The target is a Rap1a immunity protein domain-containing protein from Chromatiaceae, and the sequence used may be just one domain of it.

Target sequence: MTFWPRNRDLESTRQSTSRHALAVATALSLTSGLALAVQDSDLRLDSTGDLYAVCSVPASAAEYPVTRQACRSFIEGVAQYHDLVSKGRMKRLYCTPKGSTVDNGVQVFNAWAAANASDTTLMGEEPAVGLIRALAAKYPCKG

Starting binder: MSKKELKKAVLEFLDYLEKVVENNEPLDSEKVAKYVEELYEIGGFVFFLLSIAASARKSEEKREKALKIIRELKEILQ

Predicted complex (target, then binder):
């Protein structure tokens, strides 16, 4: 068992994550009109609704490469966080089958968010909370 | 990067985020770029933490939640 194990819940591609995160930061700066610096607002996902907006950008949209990466990075990050904190500190909140991917998580979250889009309480919760609710609904732990 | 080196680098990043959130300061773009490059192997986790640190400035409630996450992670990783 390693200090920082591979994400057990959601696997990612072998793509460099520093390029991944840097591309997201750069593109967010461009969409905000800033040429050179990443702003706090470029990194902020304040609600489950914000996450859904980012994760549901259609593949045909010009901003899709950036929003897809932001969505996937957040979901991967929450899964990594959950794996770390669930190693003995708290009970697992969802239990994905072996081989589940980050893209599986995106699909699960988007379906859940679409079904709950009019619930302002749920969509106003922390983005990680909404994501975990979606994952727990699809992948309940046995026992 | 070795597991020991990665753990140390993550703790230094968490120390930085804790100071930023405690002091209600904006993230420093040069330091963010440095941590993203250094911690490339766990970029999703880095992005998640940056997102909660950025959101911490929206309200005292979000600031308290961010500090709780950061401090719990520091305890786990020490």
């Amino acid at each position: 068992m390693t200090f920082w194990p591979r994400n057990r819940d959601l696997e990612s591609t072998r793509q460099s994550t520093s390029r991944h995160a840097l591309a997201v930061a750069t593109a967010l700066s461009l969409t905000s009109g800033l040429a050179l610096a990443v702003q706090d607002s470029d990194l902020r996902l304040d609600s489950t609704g914000d996450l859904y907006a980012v994760c549901s950008v259609p593949a045909s949209a010009a901003e899709y490469p950036v929003t897809r990466q932001a969505c996937r990075s957040f979901i991967e990050g929450v899964a990594q966080y959950h794996d770390l904190v669930s190693k003995g500190r708290m009970k697992r909140l969802y239990c994905t089958p072996k081989g589940s991917t980050v893209d599986n998580g995106v699909q699960v979250f988007n379906a859940w968010a679409a079904a709950n889009a009019s619930d302002t309480t749920l969509m106003g919760e922390e983005p990680a909370v909404g994501l975990i609710r979606a994952l727990a609904a699809k992948y309940p732990c046995k026992g | 990067m070795s597991k020991k080196e990665l753990k140390k680098a993550v703790l230094e990043f968490l120390d930085y985020l804790e100071k930023v959130v405690e002091n209600n300061e904006p993230l420093d773009s040069e330091k963010v770029a440095k941590y993203v490059e250094e911690l490339y192997e766990i970029g999703g986790f880095v992005f998640f933490l940056l997102s909660i640190a950025a959101s911490a400035r929206k309200s005292e409630e979000k600031r308290e939640k961010a500090l709780k996450i950061i401090r719990e992670l520091k305890e786990i990783l020490q």

The site combines a helical surface, including the target's Phe74, Tyr81 and Leu84, with loops bearing its acidic Asp40, Asp46 and Glu126. The starting design, a 78-residue minibinder, meets it mainly through its third and fourth helices. All structures and outcomes here are computer predictions, with designs compared by a model's score for the interface, and none is measured.

## Trial 1: position 42

Changing the binder's loop residue Ile42 to Lys is predicted to diminish binding. The isoleucine only grazes the target's Thr17 and Gln80. The lysine lies against the target's Trp4, and the binder's Glu72 gains a hydrogen bond to the target's Tyr81. These gains do not explain the decline, though a charge may be unwelcome here.

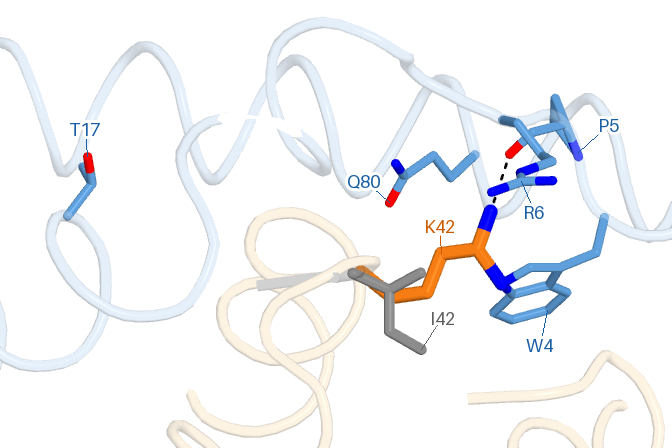
Ile42 to Lys, with the old side chain in gray, the new one in orange and target residues, including Trp4, Thr17 and Gln80, in blue. Throughout, dashed lines are the polar contacts of just the one model drawn; the description keeps to bonds found in a majority of the models.

## Trial 2: position 43

With Gly43 to Ser, in the binder's third helix, computed binding goes down sharply. Glycine makes only glancing contact with the target's Thr17 and Ala21, and the serine variant cannot be placed reliably. There may be no room for a side chain, or the backbone may need glycine's freedom.

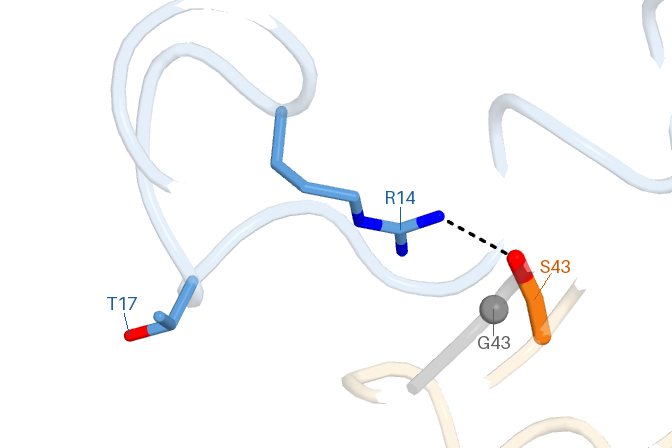
Gly43 to Ser, with the target's Arg14 and Thr17.

## Trial 3: position 48

Phe48 to Ile, also in the third helix, ranks far lower than the running best. The phenylalanine rests on the target's Phe74, Gly77, Val78 and Tyr81, whereas the variant has no dependable pose. A flat ring can settle over the space a glycine leaves on a helix, and a shorter, branched side chain probably cannot fill it.

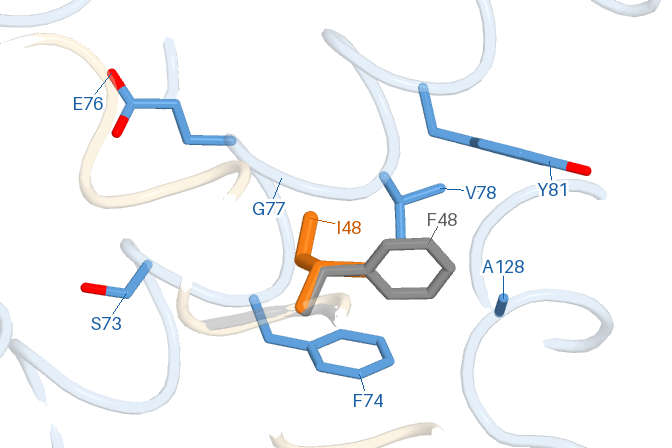
Phe48 to Ile, laid onto the earlier design's pose, with target residues including Phe74, Gly77, Val78 and Tyr81.

## Trial 4: positions 27 and 69

Leu27 to Ile in a loop and Ile69 to Ala in the fourth helix are together much inferior by the score. Leu27's backbone hydrogen-bonds to the target's Asp40, and Ile69 leans on the target's Tyr81. The variant's placement is uncertain. Lost cover on the tyrosine or an altered loop could each be responsible.

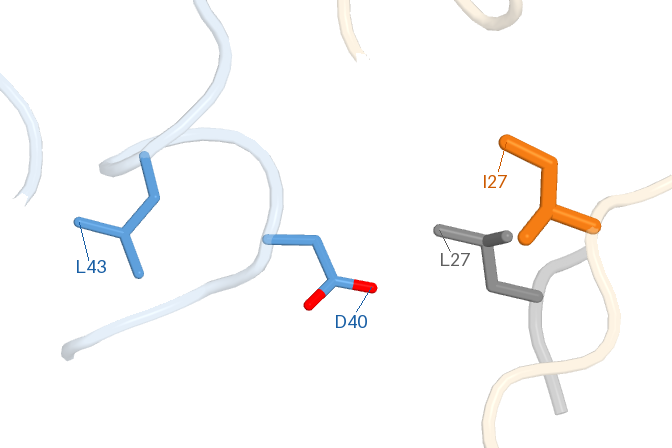
Leu27 to Ile, with the target's Asp40 and Leu43.

## Trial 5: position 62

The fourth-helix substitution Lys62 to Met scores far below the running best. The lysine hydrogen-bonds to the backbone of the target's Asp46 and forms a salt bridge with its Glu126. Methionine has similar reach but no charged amine, which likely explains why no convincing complex emerges.

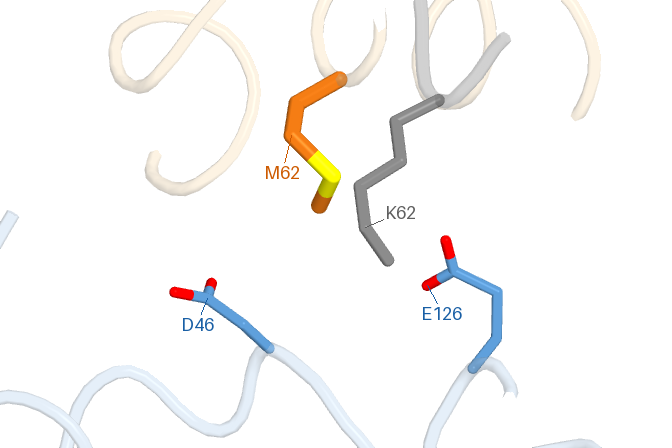
Lys62 to Met, with the target's Asp46 and Glu126.

## Trial 6: position 42

Replacing the loop's Ile42 with Asp is predicted to diminish binding greatly. The model cannot dock this variant with confidence, although isoleucine only brushes the target's Thr17 and Gln80. Charges of both signs fare worse here, suggesting that a nonpolar side chain suits this spot, perhaps by supporting the binder's own fold.

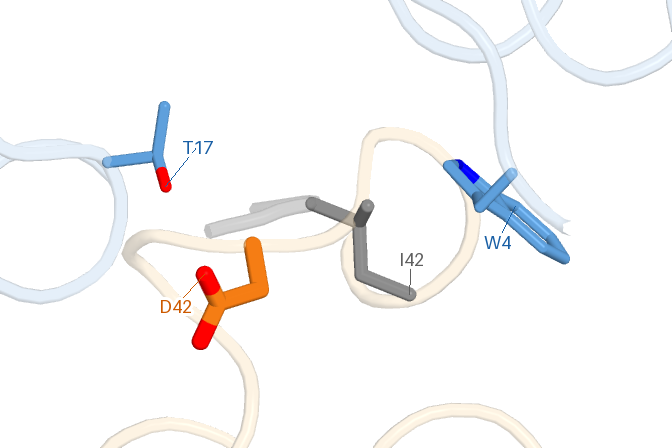
Ile42 to Asp, laid onto the earlier design's pose, with the target's Trp4 and Thr17.

## Trial 7: positions 45 and 48

Computed binding drops steeply when the third helix takes both Phe45 to His and Phe48 to His. Phe45 lies against the target's Gln80 and Tyr81, with a backbone hydrogen bond to Gln80, while Phe48 covers the neighboring nonpolar patch. No reliable pose remains. Smaller, more polar rings probably suit this surface poorly, but their separate effects are unknown.

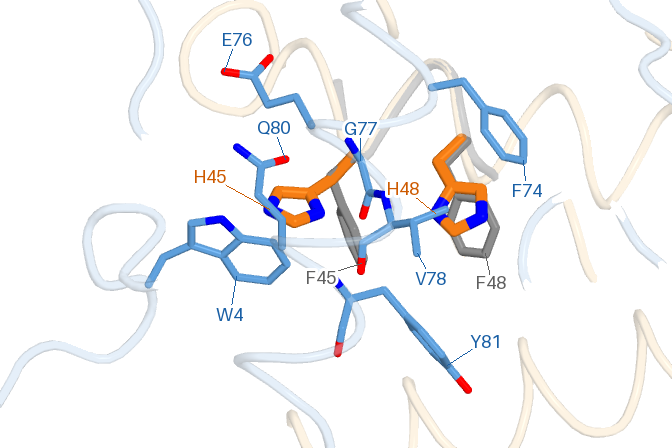
Phe45 to His and Phe48 to His, laid onto the earlier design's pose, with target residues including Phe74, Gly77, Gln80 and Tyr81.

## Trial 8: positions 26 and 51

Pro26 to Lys in a loop, with Ser51 to Thr in the third helix, scores far above the starting design and becomes the running best. Proline hardly reaches the target's Asp40, whereas lysine rests against it. Ser51 contacts the target's Phe74 and hydrogen-bonds to the backbone of its Leu43; threonine only skims these and Leu45.

The pose shifts, letting the binder's Ser29 hydrogen-bond to the backbone of the target's Val38 and the binder's Leu50 meet the target's Leu43. A positive charge near Asp40 plausibly helps, but neither substitution can be credited alone.

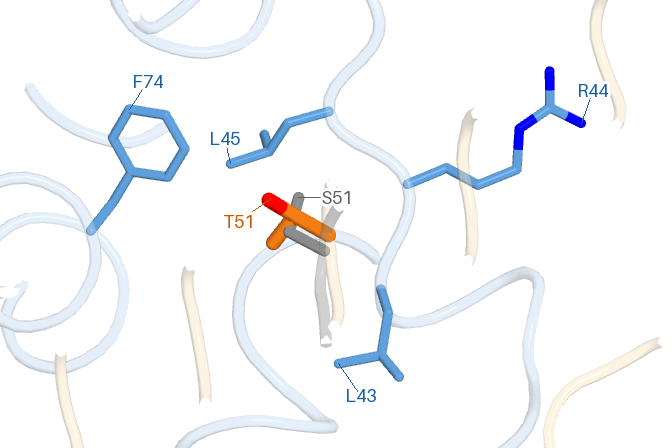
Ser51 to Thr, with the target's Leu43, Arg44, Leu45 and Phe74.

## Trial 9: position 58

Lys58 to Val, in the third helix, ranks much lower. The lysine forms a salt bridge with the target's Asp46 while sitting near the like charge of its Arg44. Valine would remove both interactions, and the variant finds no trustworthy pose. The attraction appears to matter more than the repulsion.

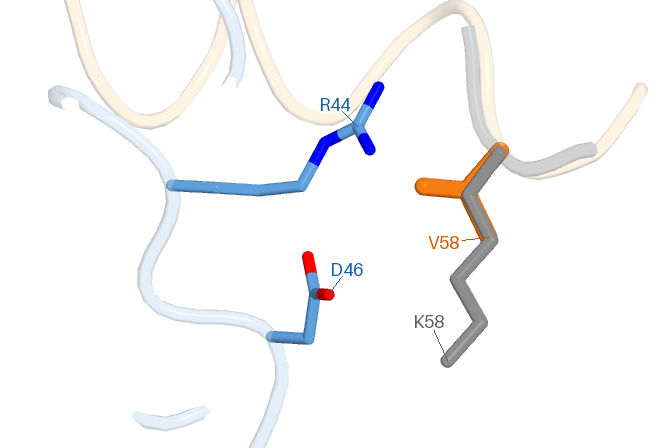
Lys58 to Val, with the target's Arg44 and Asp46.

## Trial 10: positions 26 and 27

Two loop substitutions, Lys26 to Gln and Leu27 to Asp, send computed binding well down. Lys26 rests on the target's Asp40, and Leu27 grazes Asp40 and Leu43; neither replacement keeps a stable contact. As the pose shifts, the binder's Ser29 loses the target's Ala37 and Val38, and the binder's Phe47 trades the target's Leu43 for Leu45. Making this loop more negative beside an aspartate is a likely cause.

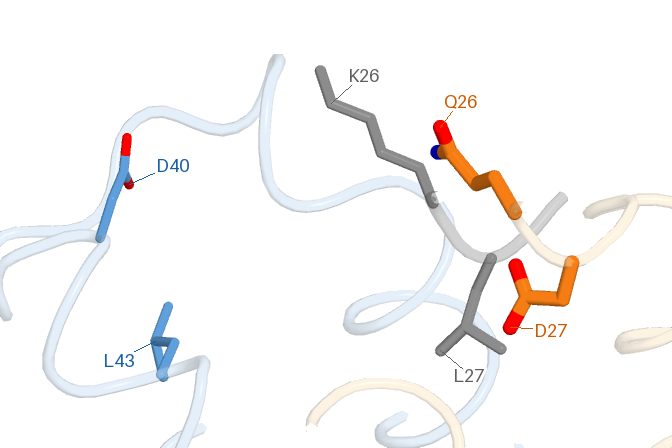
Lys26 to Gln and Leu27 to Asp, with the target's Asp40 and Leu43.

## Trial 11: positions 51 and 57

The third-helix pair Thr51 to Lys and Arg57 to Tyr is far inferior by the score. Thr51 sits lightly by the target's Leu43, Leu45 and Phe74, and Arg57 forms a salt bridge with its Asp40. The variant has no credible placement. Crowding a charge among nonpolar residues, losing the salt bridge, or both could account for this.

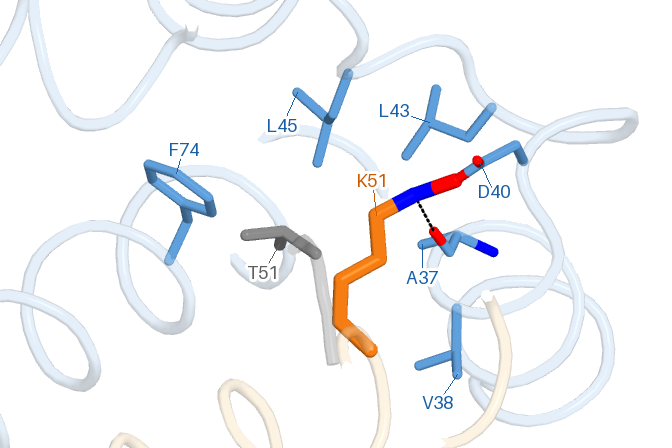
Thr51 to Lys, with target residues including Val38, Leu43, Leu45 and Phe74.

## Trial 12: position 76

Ile76 to Met, in the fourth helix, is predicted to diminish binding substantially. Both side chains lie against the target's Leu84 and Val85, so the contacts do not explain the result. Isoleucine's stiffer, branched shape may simply fit better.

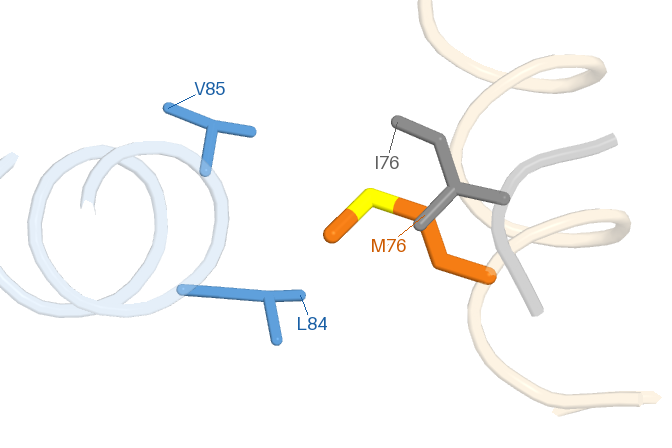
Ile76 to Met, with the target's Leu84 and Val85.

## Trial 13: positions 42 and 47

Combining Ile42 to Met in the loop with Phe47 to Ala in the third helix gives a design that ranks far lower. Ile42 just reaches the target's Gln80, while Phe47 nestles among its Val24, Leu43, Ala70, Ser73 and Phe74. The model cannot settle on a pose. Removing the ring is the obvious suspect, but position 42 is sensitive too.

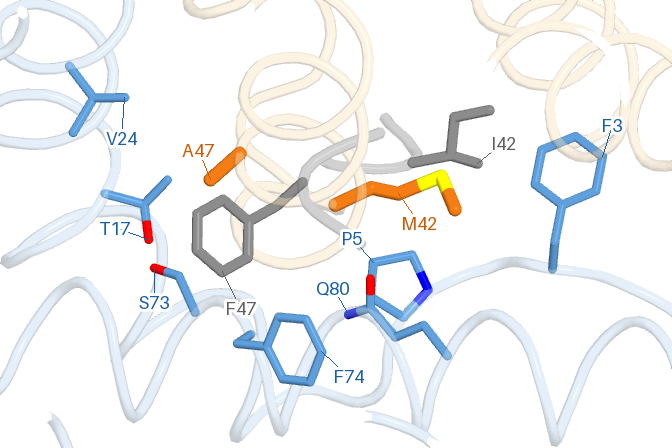
Ile42 to Met and Phe47 to Ala, with target residues including Thr17, Val24, Ser73, Phe74 and Gln80.

## Trial 14: position 20

Val20 to Ala, in the first helix, is predicted to boost binding and is carried forward in the running best. Neither residue has a lasting contact with the target, yet the pose shifts. The binder's Lys26 gains a salt bridge with the target's Asp40, and the binder's Leu27 and Val36 meet the target's Gln39 and Thr31, respectively. The binder's Ser29 lets go of Ala37 and Val38, and its Phe47 leaves Leu43. The effect is presumably indirect, perhaps through the packing of the binder's helices.

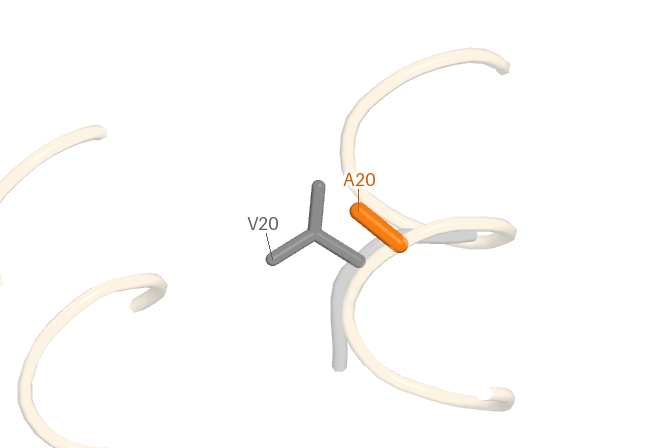
Val20 to Ala, with no target residue close enough to be drawn.

## Trial 15: positions 41 and 72

Glu41 to Arg in a loop, with Glu72 to Asp in the fourth helix, scores about level with the running best and is not kept. The glutamates only brush the target's Arg8 and Tyr81, respectively, and neither replacement holds a contact. Both positions seem peripheral.

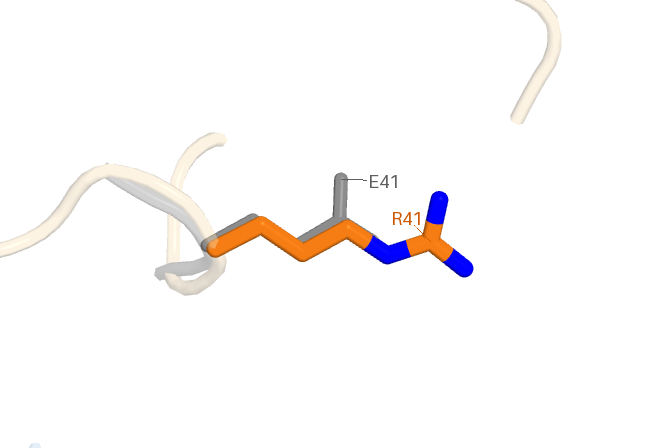
Glu41 to Arg, with no target residue near enough to be drawn.

## Trial 16: position 48

For Phe48 to Leu in the third helix, computed binding goes down a long way. Leucine keeps the target's Phe74, Gly77 and Val78 but misses Tyr81 and Ala128, which the ring reaches. The binder's Thr51 also loses the target's Phe74, and the binder's Ser55 and Lys62 lose their hydrogen bonds to the target's Asp46. As with isoleucine, being nonpolar appears insufficient without the ring's breadth.

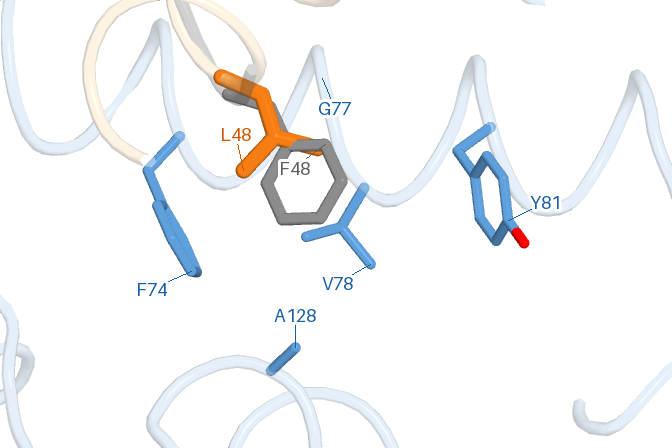
Phe48 to Leu, with the target's Phe74, Gly77, Val78, Tyr81 and Ala128.

## Trial 17: positions 58 and 65

Lys58 to Phe in the third helix and Lys65 to Arg in the fourth together score well below the running best. Phenylalanine touches the target's Asp46 but cannot keep the salt bridge. Arginine retains the bridge to the target's Glu126, though not lysine's packing against it. The binder's Glu37, Phe48 and Thr51 also lose the target's Leu28, Ala128 and Phe74, respectively. The valine result points toward the lost charge at 58, but the arginine may contribute.

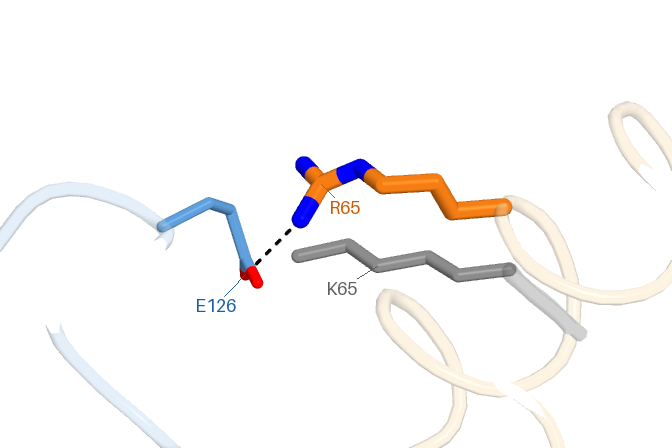
Lys65 to Arg, with the target's Glu126.

## Trial 18: positions 48 and 73

A design carrying Phe48 to Tyr in the third helix and Leu73 to Asp in the fourth ranks far lower. Phe48 fills the patch around the target's Gly77, and Leu73 covers the target's Tyr81 and Leu84. The variant yields no dependable complex. Each substitution brings a polar group to a nonpolar contact, so either could be at fault.

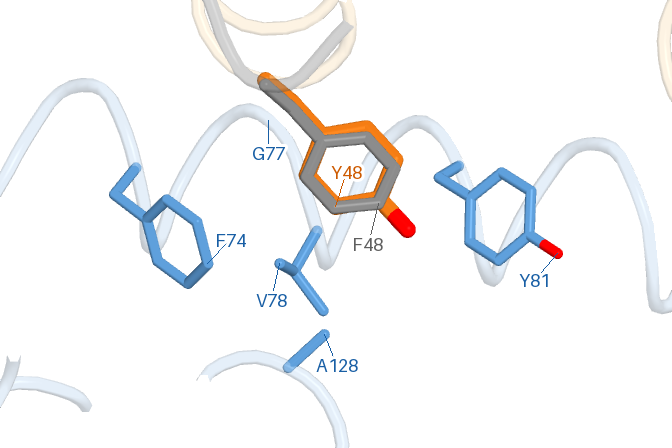
Phe48 to Tyr, laid onto the earlier design's pose, with the target's Phe74, Gly77, Val78, Tyr81 and Ala128.

## Trial 19: position 29

Ser29 to Lys, in the second helix, leaves computed binding essentially unchanged, and the running best stays. Serine skims the target's Leu36, whereas lysine lies against it, and the binder's Lys58 adds packing on the target's Asp46. These extra contacts bring no evident benefit.

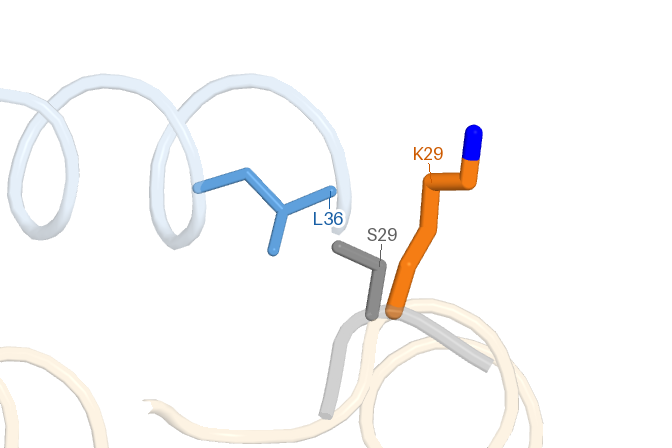
Ser29 to Lys, with the target's Leu36.

## What the predictions favor

The best design overall comes from trial 14 and carries Val20 to Ala, Pro26 to Lys and Ser51 to Thr. It ranks far higher than the start, and its interface is predicted with confidence.

Final binder: MSKKELKKAVLEFLDYLEKAVENNEKLDSEKVAKYVEELYEIGGFVFFLLTIAASARKSEEKREKALKIIRELKEILQ

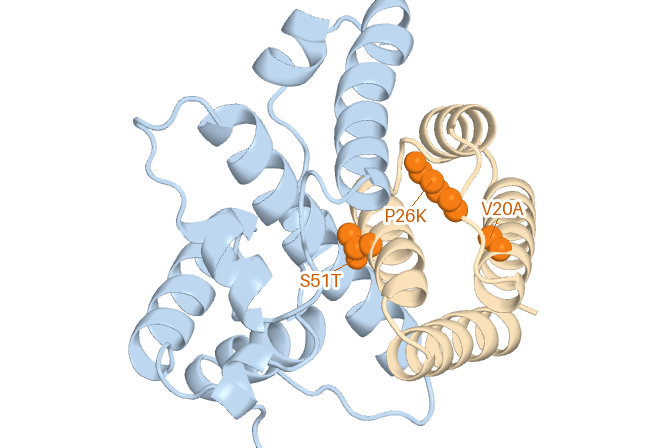
The whole final complex, with the target in pale blue, the binder in pale orange and the side chains that differ from the start as orange spheres.

The predictions favor a nonpolar center built on the binder's Phe45, Phe47 and Phe48, spread over the target's helical surface from Ala70 to Leu84. The evidence is clearest for Phe48, which neither isoleucine nor leucine can replace. The binder's Ile69, Leu73, Ile76 and Leu77 extend this cover across the target's Tyr81, Leu84 and Val85, with isoleucine preferred to methionine at 76.

Around that center, they favor positive side chains facing the target's acidic loops: Lys26 at Asp40, Lys58 at Asp46, and Lys62 and Lys65 at Glu126. Single substitutions support this at 58 and 62, while the case for 26 and 65 rests on contacts and paired changes. Small residues suit the binder's positions 20, 43 and probably 51, and its positions 29, 41 and 72 tolerate the changes tried.

The predictions argue against shrinking the central rings, adding polar groups to the nonpolar face, neutralizing the lysines opposite Asp46 and Glu126, making the loop beside Asp40 more negative, and putting a charge at 42 or a side chain at 43.